Q: The target is the lactose/cellobiose PTS transporter subunit IIB from Bacillota: MKKIMLVCSAGMSTSLLVKKMQVAALDQGKQVEIFAIAESEVKNHTDVNAVLLGPQVRFLLGKITDMLAKNSIPVEVIGSVNYGTMNGDAVLKQAYEIMKE

The starting binder is a nanobody: QVQLVESGGGLVQAGDSLRLACAASGITSNIQVFGWFRQAPGKEREYIARIEVGDGTAYYADSVKGRYTISRDNAKNTAYLQMNSLKPEDTANYYCAAIRLPITRSAVVATNYWGQGTQVTVSS

Co-folded model of the target and the binder:
């Protein structure tokens, strides 16, 4: 089972995005766990396949990439338009693209 | 932590109706979506329908629009699929799925769960 971790600031919009991503995964028949956490929790989740950062924490990209480099975990910032529109399908697609490199 | 058990499958004739049920058990709090899928022999799994547990909004694949109705009974943690005007090409293993979305102080987690399936066979 694939695991996708989002690193976002706290808020109600994060739960909606996670839900919309999982609805898109369900519609495609994909088995995936999708979860969102604060930056302080990233070190506790080194068993994930991809990490996506919310645009508000874009400044953390280098830090989190370095933290996860030894586990070969890809890290990317969520596209600002897709995040702002809560486009779960596009964000899910972004995650799968960086996993398959 | 969530188990989904489908029931109501069987052998029917073209033109018949069937009603499938999907009962959720275990930790069923925060189930937000039920879905139905099918897989015919030699084909990929096909999305059929999904329903929002909260407000009952339903969505359907074009292949079954007008013939199938998804519903839910929140008190029983059960989703239903009413299938009318069945055709031989509806023959498949039908799977229930659910999305559970618990929110904690430190995390939002979304997990999908799948049942084992129930066989529907439509003879001409």
């Amino acid at each position: 089972m694939k695991k996708i971790m989002l690193v976002c600031s706290a808020g109600m919009s994060t739960s909606l995005l996670v839900k919309k991503m999982q609805v898109a995964a369900l519609d495609q028949g994909k088995q995936v766990e999708i979860f969102a956490i604060a930056e302080s929790e990233v070190k506790n989740h080194t068993d994930v396949n991809a990490v996506l950062l919310g645009p508000q924490v874009r400044f953390l990209l280098g830090k989190i990439t370095d933290m996860l480099a030894k586990n070969s975990i890809p890290v990317e910032v969520i596209g600002s338009v897709n995040y702002g529109t809560m486009n779960g399908d596009a964000v899910l697609k972004q995650a799968y693209e960086i996993m398959k490199e | 932590q969530v188990q989904l058990v489908e029931s109501g499958g069987g052998l029917v004739q073209a033109g018949d109706s069937l009603r499938l049920a999907c009962a959720a058990s275990g930790i069923t709090s925060n189930i937000q979506v039920f879905g139905w899928f099918r897989q015919a022999p030699g084909k990929e799994r096909e999305y059929i329908a999904r329903i929002e547990v909260g407000d009952g909004t339903a969505y359907y694949a074009d292949s079954v629009k007008g013939r199938y109705t998804i519903s839910r009974d929140n008190a029983k943690n059960t989703a239903y699929l009413q299938m009318n005007s069945l055709k031989p090409e509806d023959t498949a293993n039908y799977y229930c799925a659910a999305i559970r979305l618990p929110i904690t102080r430190s995390a939002v987690v979304a997990t999908n769960y799948w049942g084992q399936g129930t066989q529907v066979t439509v003879s001409s």

Where do they meet?

A: Mainly along the target's helix from Thr14 to Asp27 and its strand from Gln31 to Ile37. Numbering is sequential along each chain, not by an antibody scheme. The structures and binding effects, however plausible, are computed rather than measured.

Q: The first trial is Pro102→Val in the binder's CDR3. What is its predicted effect on binding?

A: Positive. This variant becomes the incumbent, the best design so far and the base for further substitutions. Neither proline nor valine makes a lasting contact with the target, so the contacts don't explain the gain.

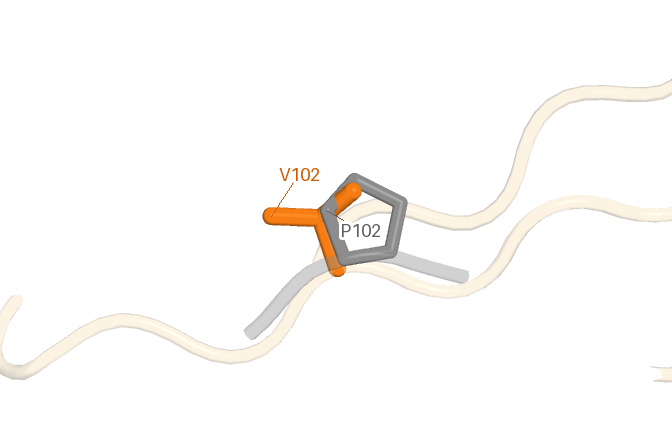
Pro102→Val, with the old side chain gray and the new orange; target residues, blue in close-ups, are too distant to appear here. Here and below, any dashes link polar atoms that lie close in one sampled model; the description keeps to bonds found in a majority of the models.

Q: Does Arg50→Asn in CDR2 leave predicted binding better or worse than the incumbent's?

A: Far worse. Arginine lies against target Val23 and forms a salt bridge with Asp27. The shorter, neutral asparagine only grazes them, which suggests that reach and positive charge matter here.

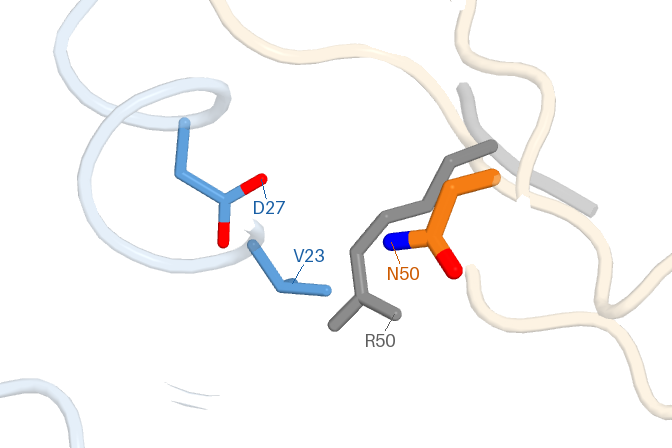
Arg50→Asn with target Val23 and Asp27.

Q: True or false: Leu101→Ala in CDR3 boosts affinity.

A: False; predicted affinity drops sharply. Leucine rests against target Lys19, while alanine makes no lasting contact. Binder Asn112 gains a hydrogen bond to the target's Val32 backbone, apparently too little to compensate.

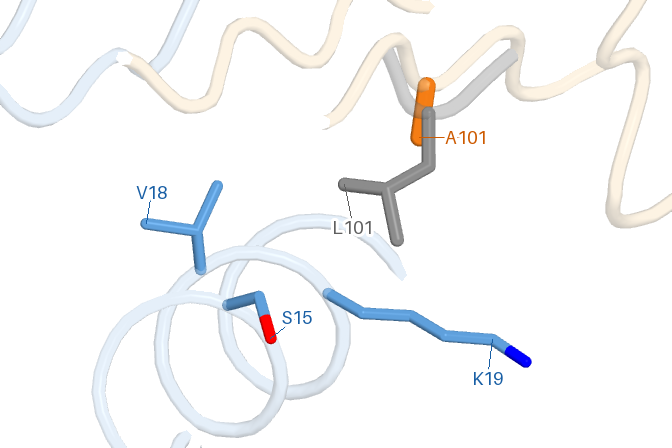
Leu101→Ala with target Ser15, Val18 and Lys19.

Q: Does pairing Val33→Phe in CDR1 with Ile99→Val in CDR3 hurt binding?

A: Yes, it is predicted to hurt. Phenylalanine presses against target Lys19, Val23 and Leu26, which the old valine only brushes. However, Val99 keeps only target Gln22 and Leu26, and both it and binder Arg50 lose their packing on target Val23. That loss may outweigh the ring's contacts, though neither substitution can be blamed alone.

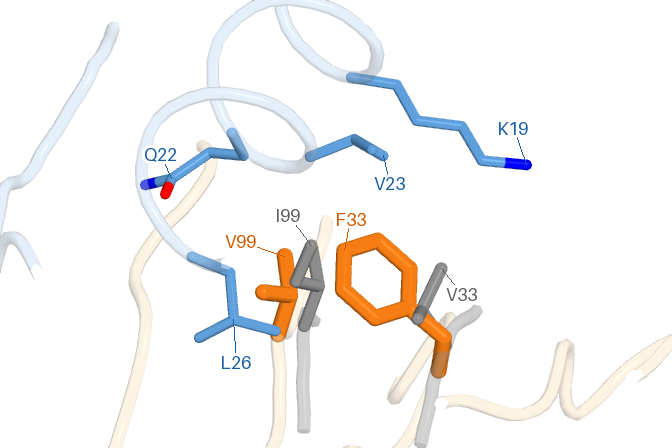
Val33→Phe and Ile99→Val with target Lys19, Gln22, Val23 and Leu26.

Q: What is the expected effect of Ile99→Leu?

A: Neutral, so isoleucine stays. Leucine keeps target Gln22 and Val23 but loses Leu26, and binder Asn112 loses its hydrogen bond to the target's Lys30 backbone. A hydrophobic side chain of the same size seems tolerated despite those losses.

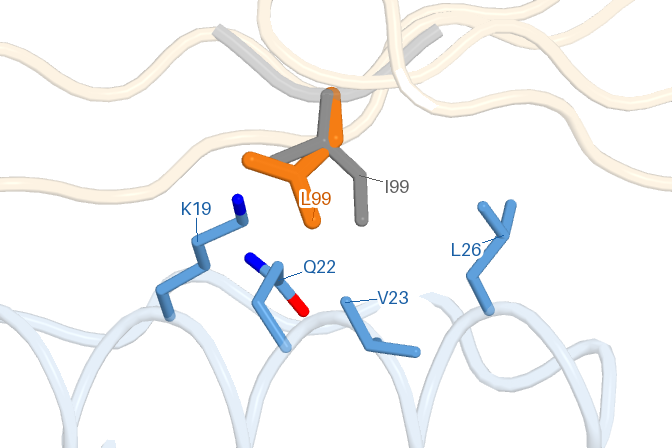
Ile99→Leu with target Lys19, Gln22, Val23 and Leu26.

Q: Tell me whether Ser106→Lys with Val108→Met, both in CDR3, makes binding better or worse.

A: Neither; predicted binding is about equal, and the pair is dropped. Serine skims target Ala36 to Ala38, whereas lysine lies against Glu41. Methionine keeps target Ser15 and the backbone hydrogen bond with Ala36, trading Val18 for Ala10, Gly11 and Thr14. Binder Leu101 loses its packing on target Lys19, so gains and losses may cancel.

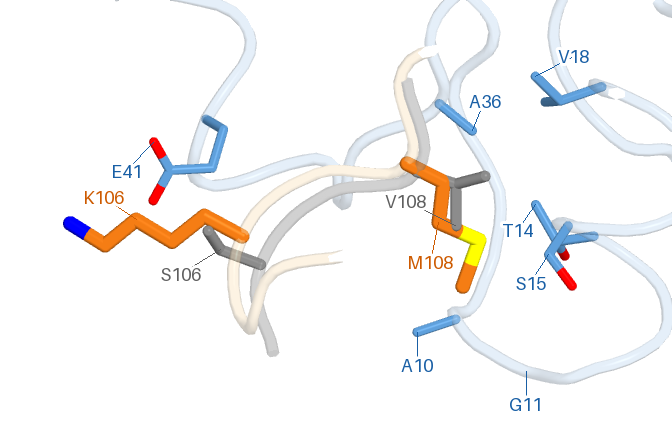
Ser106→Lys and Val108→Met with target Ala10, Gly11, Thr14, Ser15, Val18, Ala36 and Glu41.

Q: True or false: Ile103→Glu in CDR3 raises affinity.

A: False; computed affinity stays level. Isoleucine's packing against target Ser15 gives way to a hydrogen bond with the same residue, apparently an even exchange.

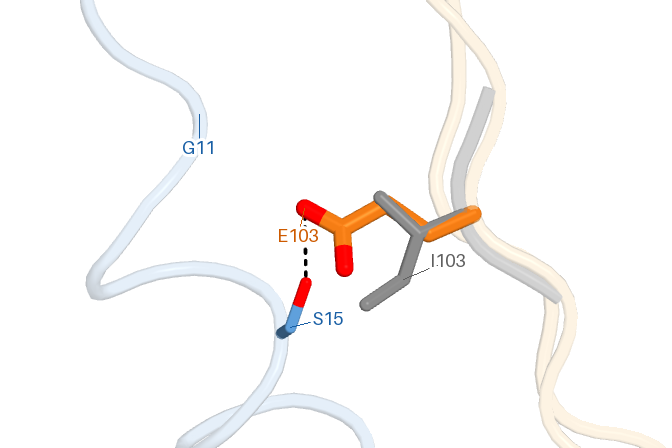
Ile103→Glu with target Gly11 and Ser15.

Q: Does Ile103→Ser hurt binding?

A: No, modelled binding is essentially unchanged. Serine also replaces the packing with a hydrogen bond to target Ser15. The position seems to accept hydrophobic, charged and small polar side chains alike, and the incumbent keeps isoleucine.

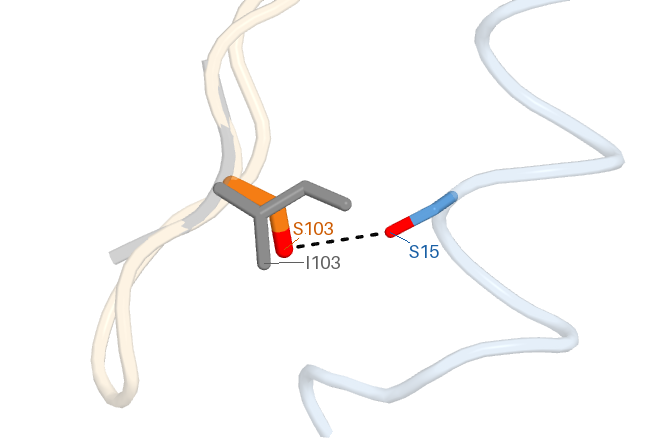
Ile103→Ser with target Ser15.

Q: What effect does Glu52→Pro in CDR2 have?

A: Negative, by prediction. Glutamate forms a salt bridge with target Lys19, while proline has no charge and no stable contact. Losing the bridge is the likely cost, even though binder Asn112 gains a hydrogen bond to the target's Val32 backbone.

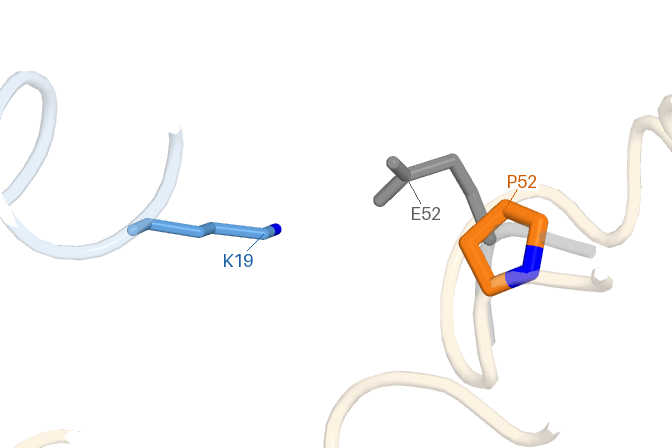
Glu52→Pro with target Lys19.

Q: Is binding better or worse with Leu101→Pro?

A: It is predicted to be much worse. Proline hardly reaches target Lys19, where leucine packs, and its rigid ring may reshape CDR3. Binder Ser106 and Ala110 gain contacts with target Glu41 and Val18 respectively, but binder Asn112 loses its bond to the target's Lys30 backbone, and binder Trp114 leaves target Gly29.

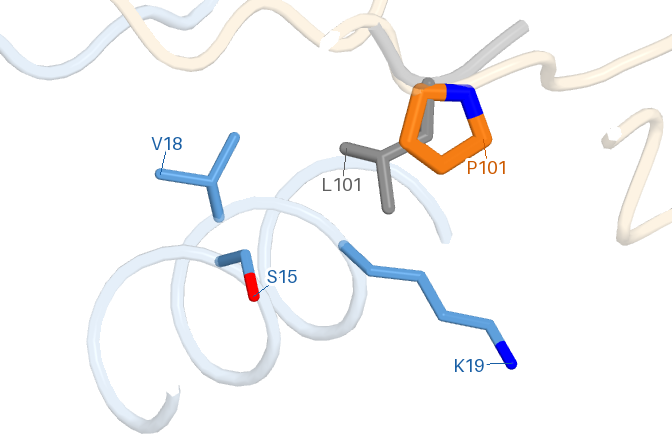
Leu101→Pro with target Ser15, Val18 and Lys19.

Q: True or false: Ser106→Ile boosts affinity.

A: False; expected affinity is about the same, and serine stays. Both residues only skim target Ala36, Ile37 and Ala38, with isoleucine also brushing Glu41. The added hydrophobic bulk seems to find nowhere to settle.

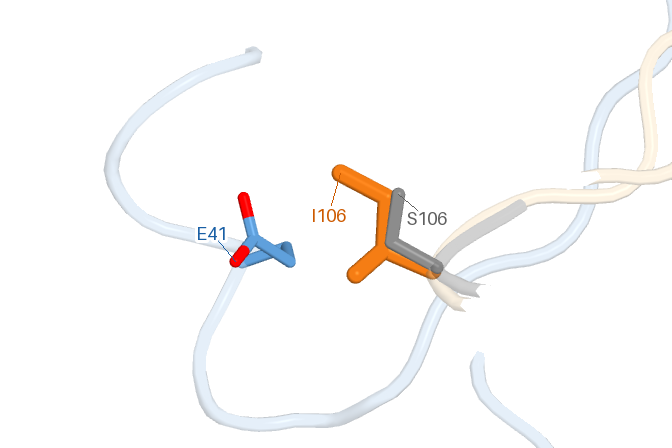
Ser106→Ile with target Glu41.

Q: Does Ala110→Leu in CDR3 hurt binding?

A: Yes, predicted binding suffers badly. Alanine sits against target Gln22, and its backbone hydrogen-bonds to Gln22 and the Ile34 backbone. Leucine keeps all this and adds target Val18 and Lys19. However, binder Leu101 loses its packing on Lys19, and binder Asn112 its hydrogen bond to Gln22, so the larger side chain probably crowds its neighbours.

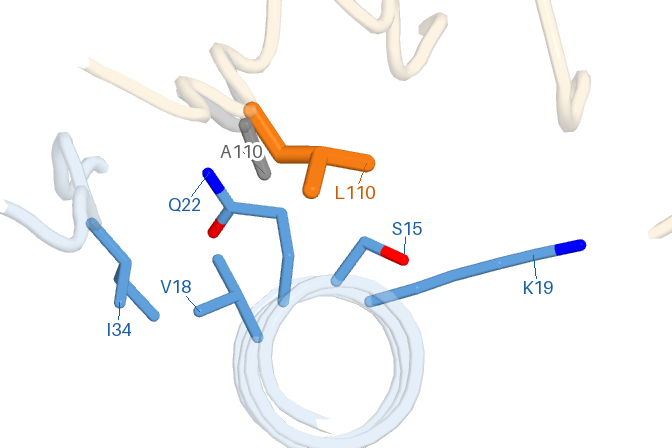
Ala110→Leu with target Ser15, Val18, Lys19, Gln22 and Ile34.

Q: What is the predicted effect of Thr111→Asn in CDR3?

A: Positive, and it joins Val102 in the incumbent. Threonine only grazes target Gln22 and Glu33, whereas asparagine settles against Glu33. Its slightly longer polar side chain may fit better beside this acidic strand residue.

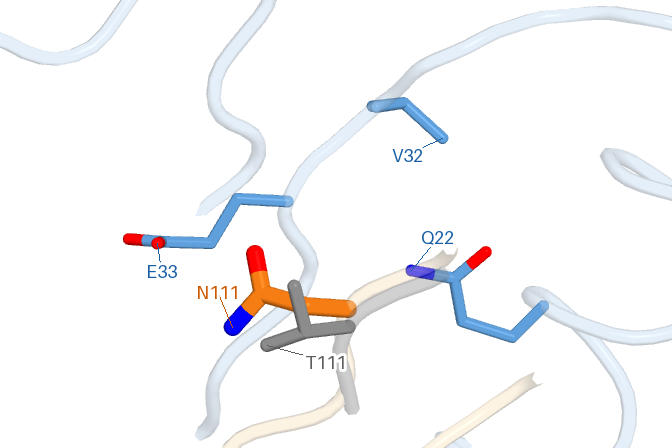
Thr111→Asn with target Gln22, Val32 and Glu33.

Q: Do Ala97→Gly and Leu101→Ile, both in CDR3, leave binding better or worse than the incumbent's?

A: Better, by prediction, and both are carried forward. Glycine gives up most of alanine's contact with target Leu26. Isoleucine packs against target Lys19 as leucine does, while binder Gln32 stops packing there. These contacts don't explain the gain, and the trial cannot credit either substitution alone.

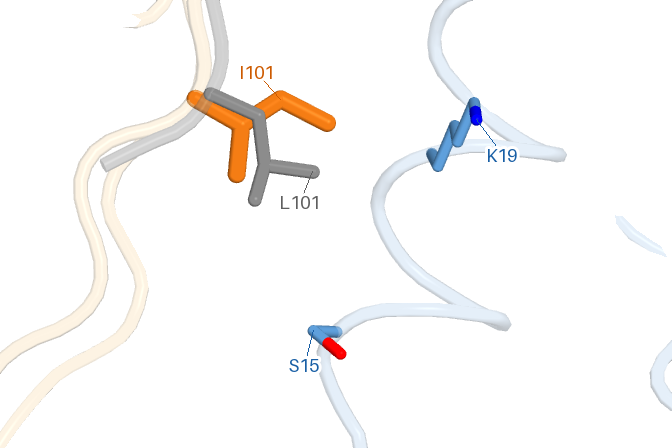
Leu101→Ile with target Ser15 and Lys19.

Q: True or false: Arg50→Leu with Ile99→Ser increases affinity.

A: False; predicted affinity falls steeply. The variant cannot be placed reliably on the target, so its contacts are unknown. Leucine cannot replace arginine's salt bridge to target Asp27, and serine lacks the bulk that isoleucine lays across target Gln22, Val23 and Leu26. Together they plausibly undo the grip on the helix.

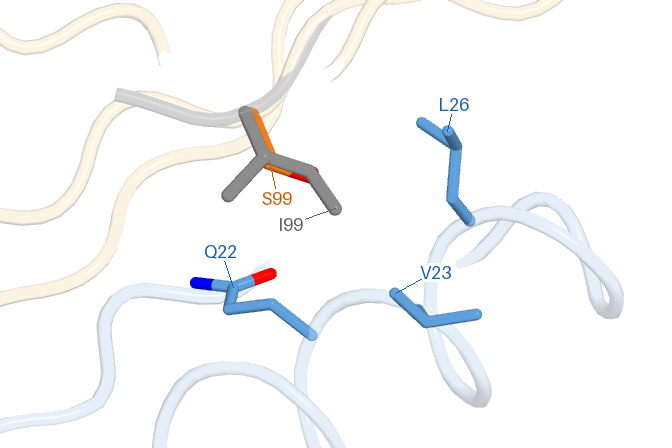
Ile99→Ser, laid onto the earlier design's pose, with target Gln22, Val23 and Leu26.

Q: Does Glu52→Pro with Gly97→Tyr hurt binding?

A: Yes, the predicted loss is large. Proline again removes the salt bridge to target Lys19. Tyr97 packs against target Leu26, which glycine scarcely reaches, and binder Tyr47 joins it, while binder Trp114 leaves Leu26 for target Gln31. Proline alone is already unfavorable; the tyrosine may add crowding, but its share is not isolated.

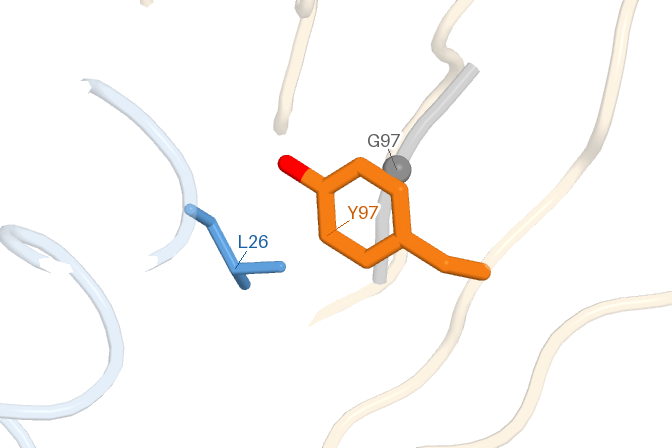
Gly97→Tyr with target Leu26.

Q: What is the effect of Ala110→Leu on the present incumbent?

A: Strongly negative, in the prediction. Leucine again adds target Val18 and Lys19 and keeps the backbone pairing with Ile34. This time its backbone bond to target Gln22 disappears, as does binder Asn111's packing on target Glu33. Both trials suggest there is little room here.

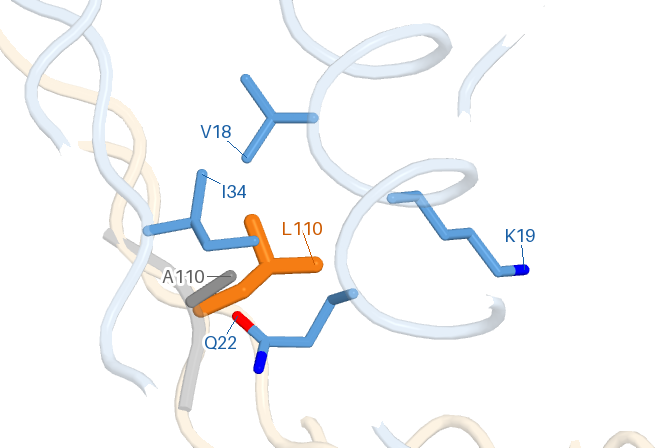
Ala110→Leu with target Val18, Lys19, Gln22 and Ile34.

Q: Which design is best overall?

A: The one carrying Ala97→Gly, Leu101→Ile, Pro102→Val and Thr111→Asn. It is predicted to bind far better than the start, with a confidently modelled interface. Its sequence is: QVQLVESGGGLVQAGDSLRLACAASGITSNIQVFGWFRQAPGKEREYIARIEVGDGTAYYADSVKGRYTISRDNAKNTAYLQMNSLKPEDTANYYCGAIRIVITRSAVVANNYWGQGTQVTVSS

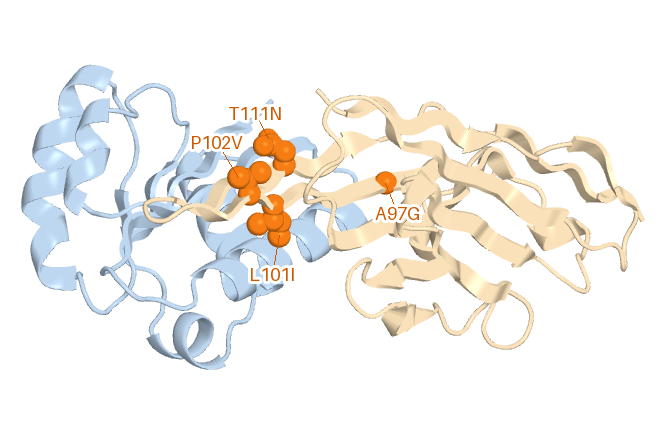
The final complex, with the target pale blue, the binder pale orange and the side chains that differ from the start as orange spheres.

Q: What does this target want from a binder?

A: Along the helix, the predictions favor complementary charges around hydrophobic packing. Binder Arg50 pairs with target Asp27, and binder Glu52 with target Lys19. Isoleucine or leucine suits binder position 99, against target Gln22 and Val23, and position 101, against Lys19. The framework aromatics Phe37 and Trp114, never varied, cover target Leu26.

Along the strand, the modelled binder pairs its backbone at 108 and 110 with target Ala36 and Ile34. Binder Val109 rests on target Glu33 and Phe35, and binder Asn112 hydrogen-bonds to target Gln22 and the Lys30 and Val32 backbones. The predictions favor a small alanine at 110 and asparagine at 111, while 103 and 106 look permissive. They also favor Val102, and Gly97 together with Ile101, for reasons the contacts leave open.

The predictions argue against removing either salt bridge, placing alanine or proline at 101, or forcing leucine into 110. Shrinking position 99 and placing tyrosine at 97 also look risky, though each appears only alongside another substitution.